# Designing a minibinder against phosphoglycolate phosphatase

A leucine on a helix of bacterial phosphoglycolate phosphatase offers a nonpolar foothold among charged and polar neighbors. This enzyme is our target, and we compare variants of a 66-residue minibinder modelled against that site. Nothing here is measured: structures and effects on binding are all computed predictions.

Target sequence: MSDTTRQTVKIIAFDCDGVLFDTDDANRAYYNRILVNMGLPEMTDAQFSYVQMHTVNDSLAFLCGADGLDRAQALRKGLGYGPFIRHMKKAPGLEDLLDRLYNRVHTAIATNRSNTMNRVLAEHGLADRFEMVVTALDVMRPKPAPEQLLKILDRFGAAPSEMIYIGDSELDERAATSAQVPFIAYNNPALKADFHAPDMRAVGTILDRFSLAGRTGE

Starting binder sequence: NLREVVQAMIADGSIKRETVDAAVEEVFGDEPDLLAAYRRHAAKARTPEEAREAFMRLYDVVRNSF

Co-folded model of the target and the binder:
Amino acid sequence: MSDTTRQTVKIIAFDCDGVLFDTDDANRAYYNRILVNMGLPEMTDAQFSYVQMHTVNDSLAFLCGADGLDRAQALRKGLGYGPFIRHMKKAPGLEDLLDRLYNRVHTAIATNRSNTMNRVLAEHGLADRFEMVVTALDVMRPKPAPEQLLKILDRFGAAPSEMIYIGDSELDERAATSAQVPFIAYNNPALKADFHAPDMRAVGTILDRFSLAGRTGE
Amino acid sequence: NLREVVQAMIADGSIKRETVDAAVEEVFGDEPDLLAAYRRHAAKARTPEEAREAFMRLYDVVRNSF
């Protein structure tokens, strides 16, 4: 294998939910707290499956009905996601991977989370592990639009081929495709992607195929 | 409430920048991160309609995300 044939990668960008963290327990507790405050039963398994694939607004409309949606939105504003952050679980092997990447590439997050992302990182000991965090508040159009990925590329002066994006959803797949960024589908074999990784160990193995040169390759 | 303010802005059909800024302060005023995000996007707005679009997009983000 010749190093002169390896593609240069300057940036590794991650989605948050379903990639950096398993959010199942946190999201279940979150929606169930809203339902209880609405006087409604906790979610069935089928309802939980629905909310994991849809936006908060669509999920609340589904759970509470159109007539209950505005009240549910008001309740969740007062509640916040903060009390549920402790139920989020870091992906196994994430910190080992980030240690291997340290000083070799730029690391970034592209997430459709809004104002909770910094608190999630802080509460899980990751506050200083990513050079750039792009939330839905930082762009006019969040994923599936490419704007968050393009913002990361622009920040580091990189071509699309010099970033790898790691995501678990169709939103991530579409954003990466639109931005022409190589894509690793994380723990989701149904996606179309350049690579598939069931876990962070597999991500690390895939990344070994590239020349990681974030510090010097403007 | 927040929805009524947003619907009134849409229903107006033509708005002034001052009206958008007032609605933003009413809706986002107690959320420093949201207000800062609005100001960053609206700094590029050339018309009141572009400022309204920035507000509406952030309002949708808040309703759709954690």

The leucine is target L137, contacted by binder L34 in helix 3 and L58 in helix 4. The binder ends in a short tail, with F66 among target residues including Y30, V56 and Y81. Each design is made from, and compared with, the best so far, called the reference. Replacement positions always belong to the binder.

## The edge around target D70

Replacing R with Q at position 63, near the end of helix 4, is likely a wash. The arginine forms a salt bridge with target D70 and a hydrogen bond to target N57. Glutamine loses both but keeps the backbone hydrogen bonds to target N57, Q73 and R76, suggesting that the positive charge is dispensable.

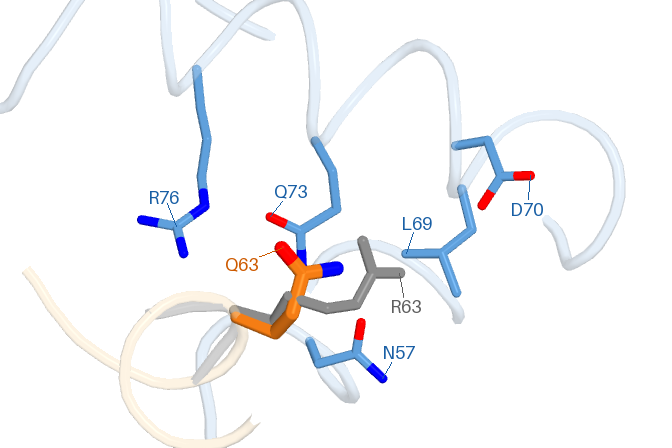
R to Q at position 63, with the old side chain gray, the new one orange, and target N57, D70, Q73 and R76 blue. The close-ups each come from a single predicted structure, whose polar contacts are dashed; only those that persist from model to model count as bonds in the text.

With R to Q at position 3, in helix 1, predicted affinity stays flat. Another salt bridge to target D70 gives way to a glancing contact, at no evident cost. The starting binder remains the reference.

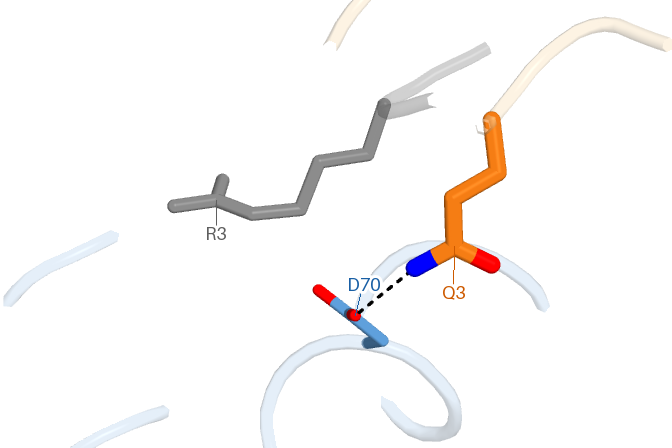
R to Q at position 3, beside target D70.

## The surface from target L137 to R141

L to F at position 34, together with R to S at position 57, is predicted to be strongly favorable for binding. In helix 3, phenylalanine retains the contact with target L137 and also reaches target S114. In helix 4, the arginine lies against target M140 and the like-charged R141, whereas serine hydrogen bonds to the M140 backbone. Binder D33 and H41 gain hydrogen bonds to target N115 and the V139 backbone, respectively.

Broader packing and relief of repulsion are both plausible causes, but neither replacement is tested alone. Both carry forward in the new reference.

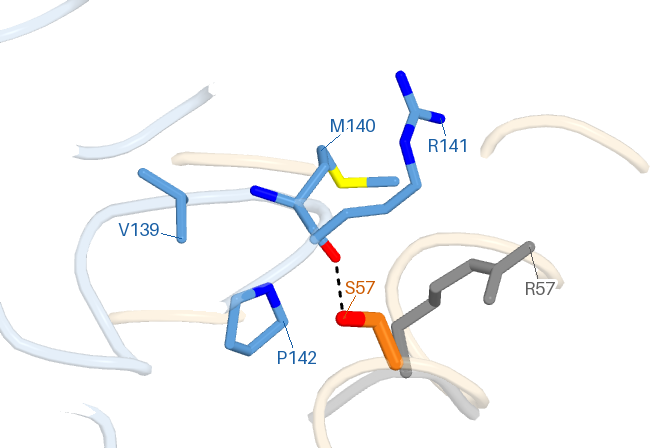
R to S at position 57, with target V139, M140, R141 and P142.

## The end of helix 4

R to H at position 63 likely makes little difference. Histidine gives up the bonds to target N57 and D70 while its backbone still holds target Q73 and R76. As with glutamine, those backbone bonds appear sufficient.

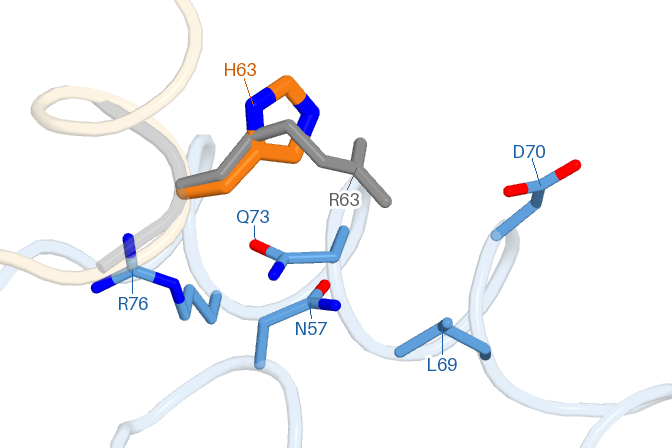
R to H at position 63, with target N57, D70, Q73 and R76.

V to Y at position 62 sends predicted affinity sharply down. Both residues hydrogen bond to target R76 through the backbone, but tyrosine also presses against target K77 and N115. Neighboring contacts rearrange: some form, but binder D33 loses its hydrogen bond to target N115, and binder F34 leaves target S114. The large ring may displace better interactions than it creates.

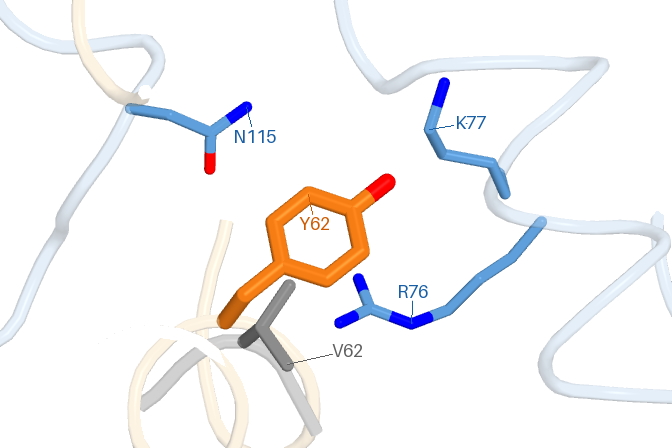
V to Y at position 62, with target R76, K77 and N115.

R to D at position 63 is predicted to be strongly unfavorable for binding. Aspartate exchanges the salt bridge with target D70 for one with target K77, which loses contacts with binder D30 and E31. Binder D33 again loses its bond to target N115. Since glutamine and histidine are tolerated, the likely trouble is the negative charge, which sits near target D70 and may disturb the surrounding network.

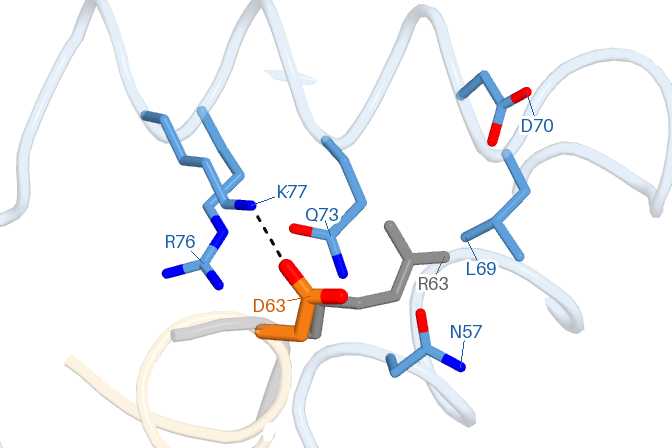
R to D at position 63, with target N57, D70, Q73, R76 and K77.

V to L at position 62 is likely an improvement. Its direct contact, the backbone hydrogen bond to target R76, is unchanged. The tail shifts, however: binder S65 gains a hydrogen bond to target S114, and binder F66 gains contacts with target R113 and T116, while contacts with target N112 and Y31 lapse. Leucine may help indirectly by seating the tail. This design becomes the reference.

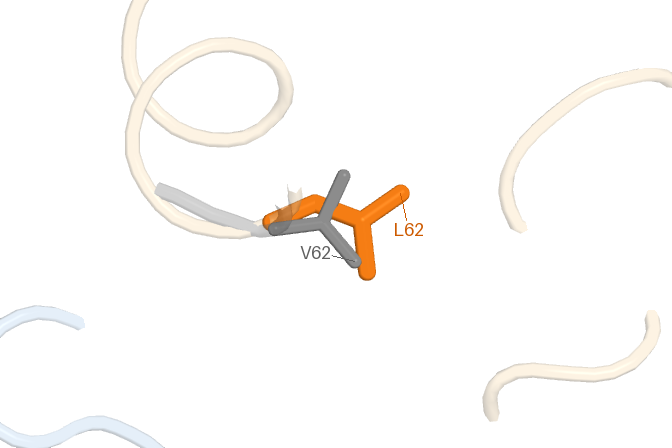
V to L at position 62, with no target residue close enough to be drawn.

## Helix 3 and the supporting framework

With A to F at position 37, in helix 3, predicted affinity falls steeply. Alanine already touches target L137, and phenylalanine finds no additional partner. Despite new contacts elsewhere, binder D30, D33 and R40 lose their bonds to target K77, N115 and D138, respectively. The ring probably needs more room than this close approach allows.

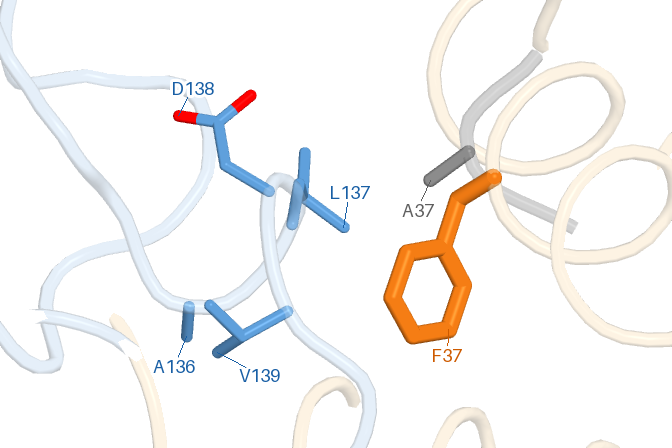
A to F at position 37, with target A136, L137, D138 and V139.

K to T at position 16 is predicted to be neutral for binding. Neither residue in this loop makes lasting contact with the target. The salt bridge from binder R40 to target D138 disappears here too, so its loss alone is unlikely to explain the previous setback.

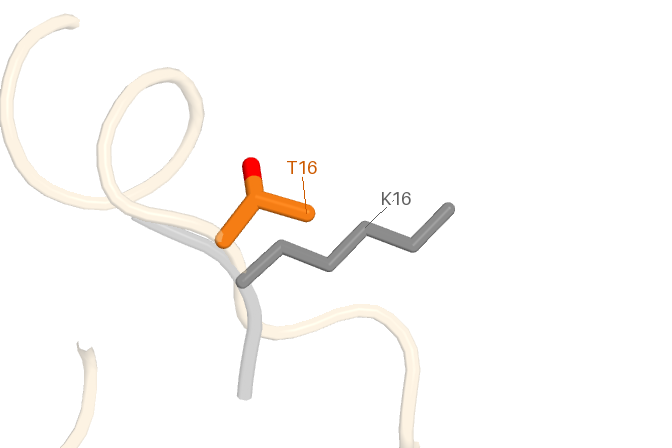
K to T at position 16, with no target residue near enough to show.

R to G at position 52, in helix 4, is likely a gain. Neither residue engages the target steadily. Elsewhere, binder R63 gains a salt bridge with target D70, while binder R40 loses its bridge to target D138. These contacts do not readily explain the result, and glycine usually destabilizes helices. The replacement joins F34, S57 and L62 in the reference.

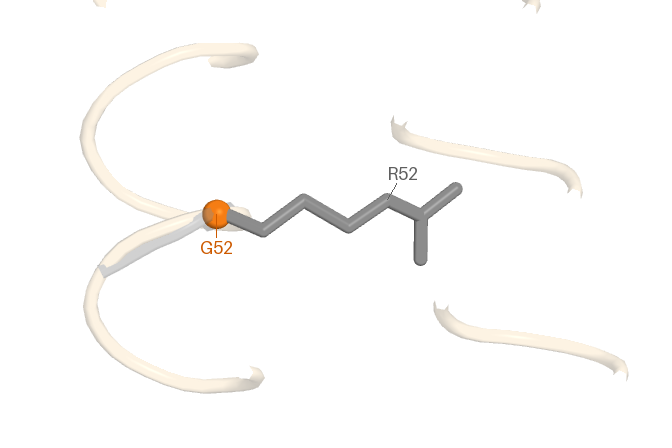
R to G at position 52, with no target residue within drawing range.

## The loop, the tail and their neighboring helices

For D to E at position 30, in the loop before helix 3, predicted affinity holds level. Aspartate forms a salt bridge with target K77, while the longer glutamate has no stable partner. Surface salt bridges often contribute little because water competes for both charges, which may apply here.

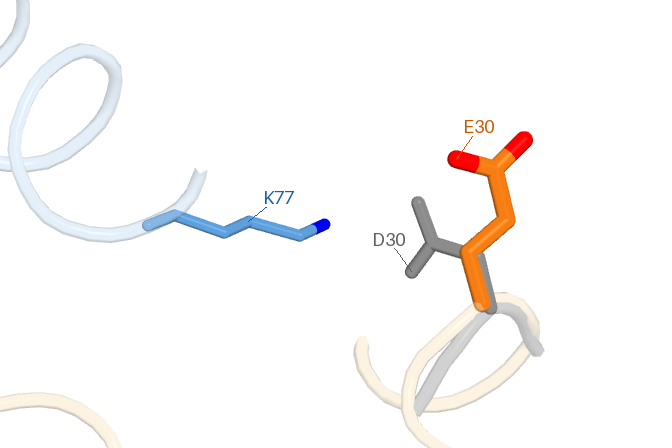
D to E at position 30, beside target K77.

S to Q at position 65, with F to D at position 66, is predicted to be unfavorable for binding. In the tail, glutamine trades serine's hydrogen bond to target S114 for contact with target N112. Aspartate forms a salt bridge with target R113, but loses phenylalanine's packing against target Y30 and V56 and its backbone bonds to S114. A short, charged side chain seems poorly suited to this partly aromatic pocket, although either replacement could be responsible.

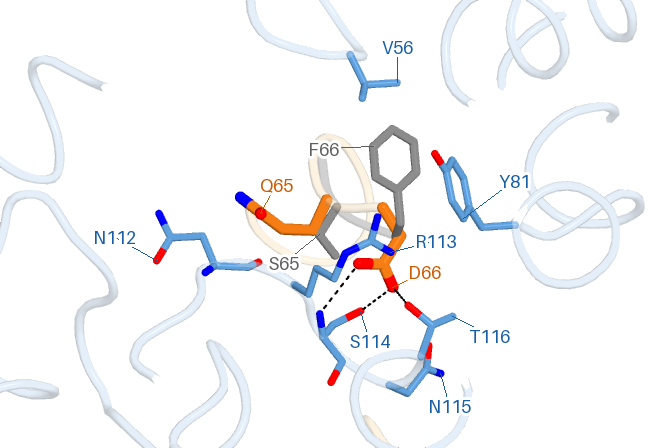
S to Q at position 65 and F to D at position 66, with target V56, Y81, N112, R113, S114 and T116.

A to L at position 37, with F to I at position 66, is likely a large setback. Leucine still touches target L137, but binder D33 comes away from target N115. Isoleucine keeps contact with target Y30, Y81 and R113 and loses V56. Crowding at position 37 would fit the earlier phenylalanine result, though the tail replacement may contribute.

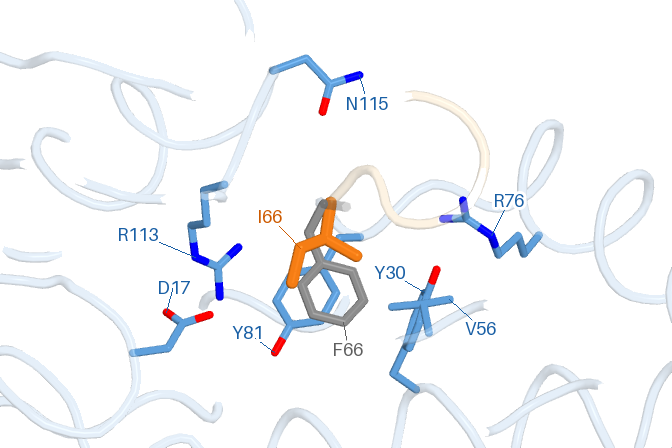
F to I at position 66, with target Y30, V56, Y81, R113 and N115.

D to P at position 33, with A to I at position 37, takes predicted affinity far down. Proline loses aspartate's hydrogen bond and packing with target N115. Isoleucine, like alanine, touches target L137, but binder F34 loses target S114. The two effects cannot be separated, yet every design that enlarges position 37 so far fares much worse.

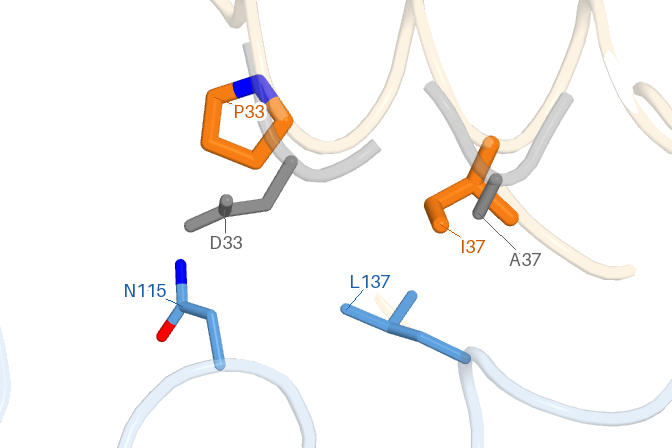
D to P at position 33 and A to I at position 37, with target N115 and L137.

L to M at position 62, with F to R at position 66, is expected to be neutral for binding. Methionine preserves the backbone bond to target R76. Arginine loses the backbone bonds to target S114, but still lies against target Y30, V56 and Y81, adding a salt bridge to target D17 and a hydrogen bond to N27. Its long side chain may substitute for much of the ring's packing.

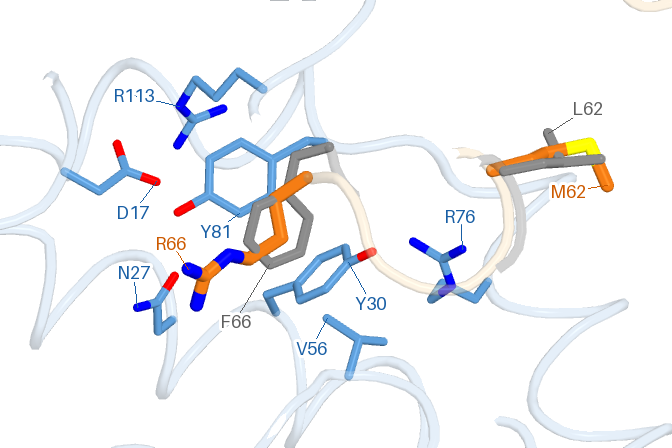
L to M at position 62 and F to R at position 66, with target D17, N27, Y30, V56, R76 and Y81.

L to A at position 58, in helix 4, is likely a wash. Alanine no longer reaches target L137, but binder V61 picks up that contact and may compensate.

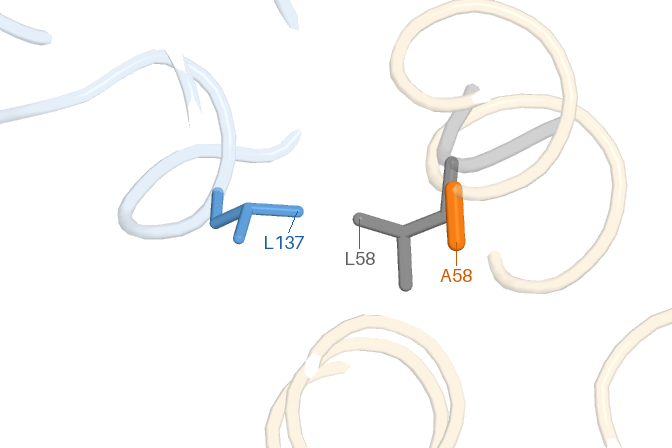
L to A at position 58, beside target L137.

With D to N at position 30 and S to W at position 65, predicted affinity is essentially unchanged. Asparagine drops the salt bridge to target K77. Tryptophan exchanges hydrogen bonds to target R76 and S114 for packing against target T55, N112 and L171. Binder D33 also loses its bond to target N115, so that loss does not always bring a penalty; the new packing may offset it.

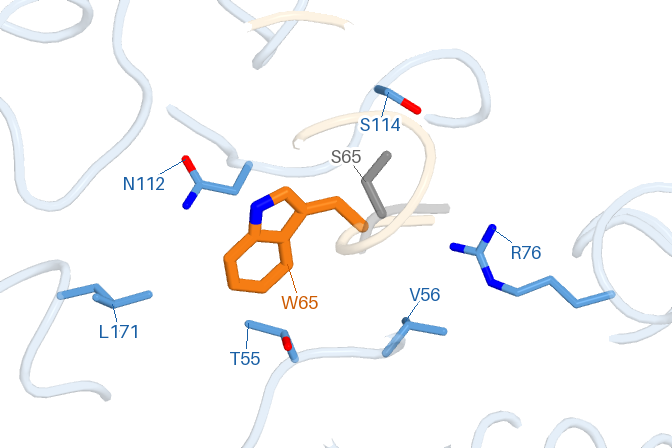
S to W at position 65, with target T55, R76, N112, S114 and L171.

## The whole interface

The best design combines L to F at position 34, R to G at position 52, R to S at position 57 and V to L at position 62. It is predicted to bind far better than the start, and its interface is modelled with confidence.

Its sequence is: NLREVVQAMIADGSIKRETVDAAVEEVFGDEPDFLAAYRRHAAKARTPEEAGEAFMSLYDVLRNSF

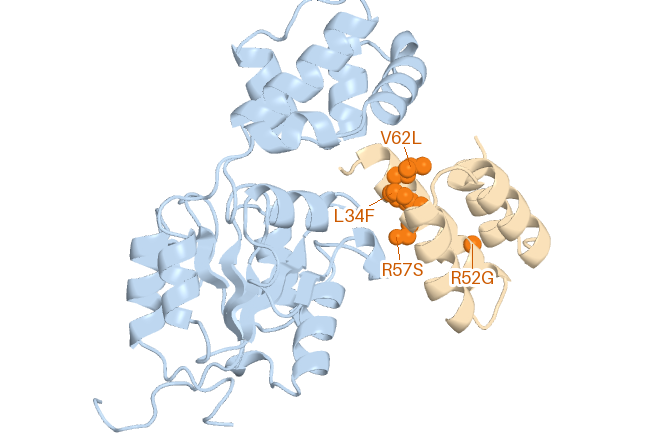
The whole complex, with the target pale blue, the binder pale orange, and side chains that differ from the start as orange spheres.

Around target L137, the predictions favor a close fit, with an aromatic F34 and a small A37 on the binder. They favor F34 in combination with a small, uncharged S57 near target M140 and R141. Binder H41 bonds to the target backbone alongside. The bond from binder D33 to target N115 looks worth keeping: it is lost in every large setback, though also in one neutral design.

At the binder's C-terminal end, the predictions favor backbone hydrogen bonds from positions 62 to 66, an aliphatic leucine at 62, and a side chain at 66 long enough to span target Y30, V56 and Y81. Phenylalanine does this, as does arginine in the design with M62. Glycine at binder position 52 is favored for unclear reasons, while the individual salt bridges from positions 3, 30 and 63 appear expendable.

The predictions argue against bulk at position 37, tyrosine at 62 and negative charge at 63. Less firmly, because these appear only in paired replacements, they discourage proline at 33 and aspartate or isoleucine at 66.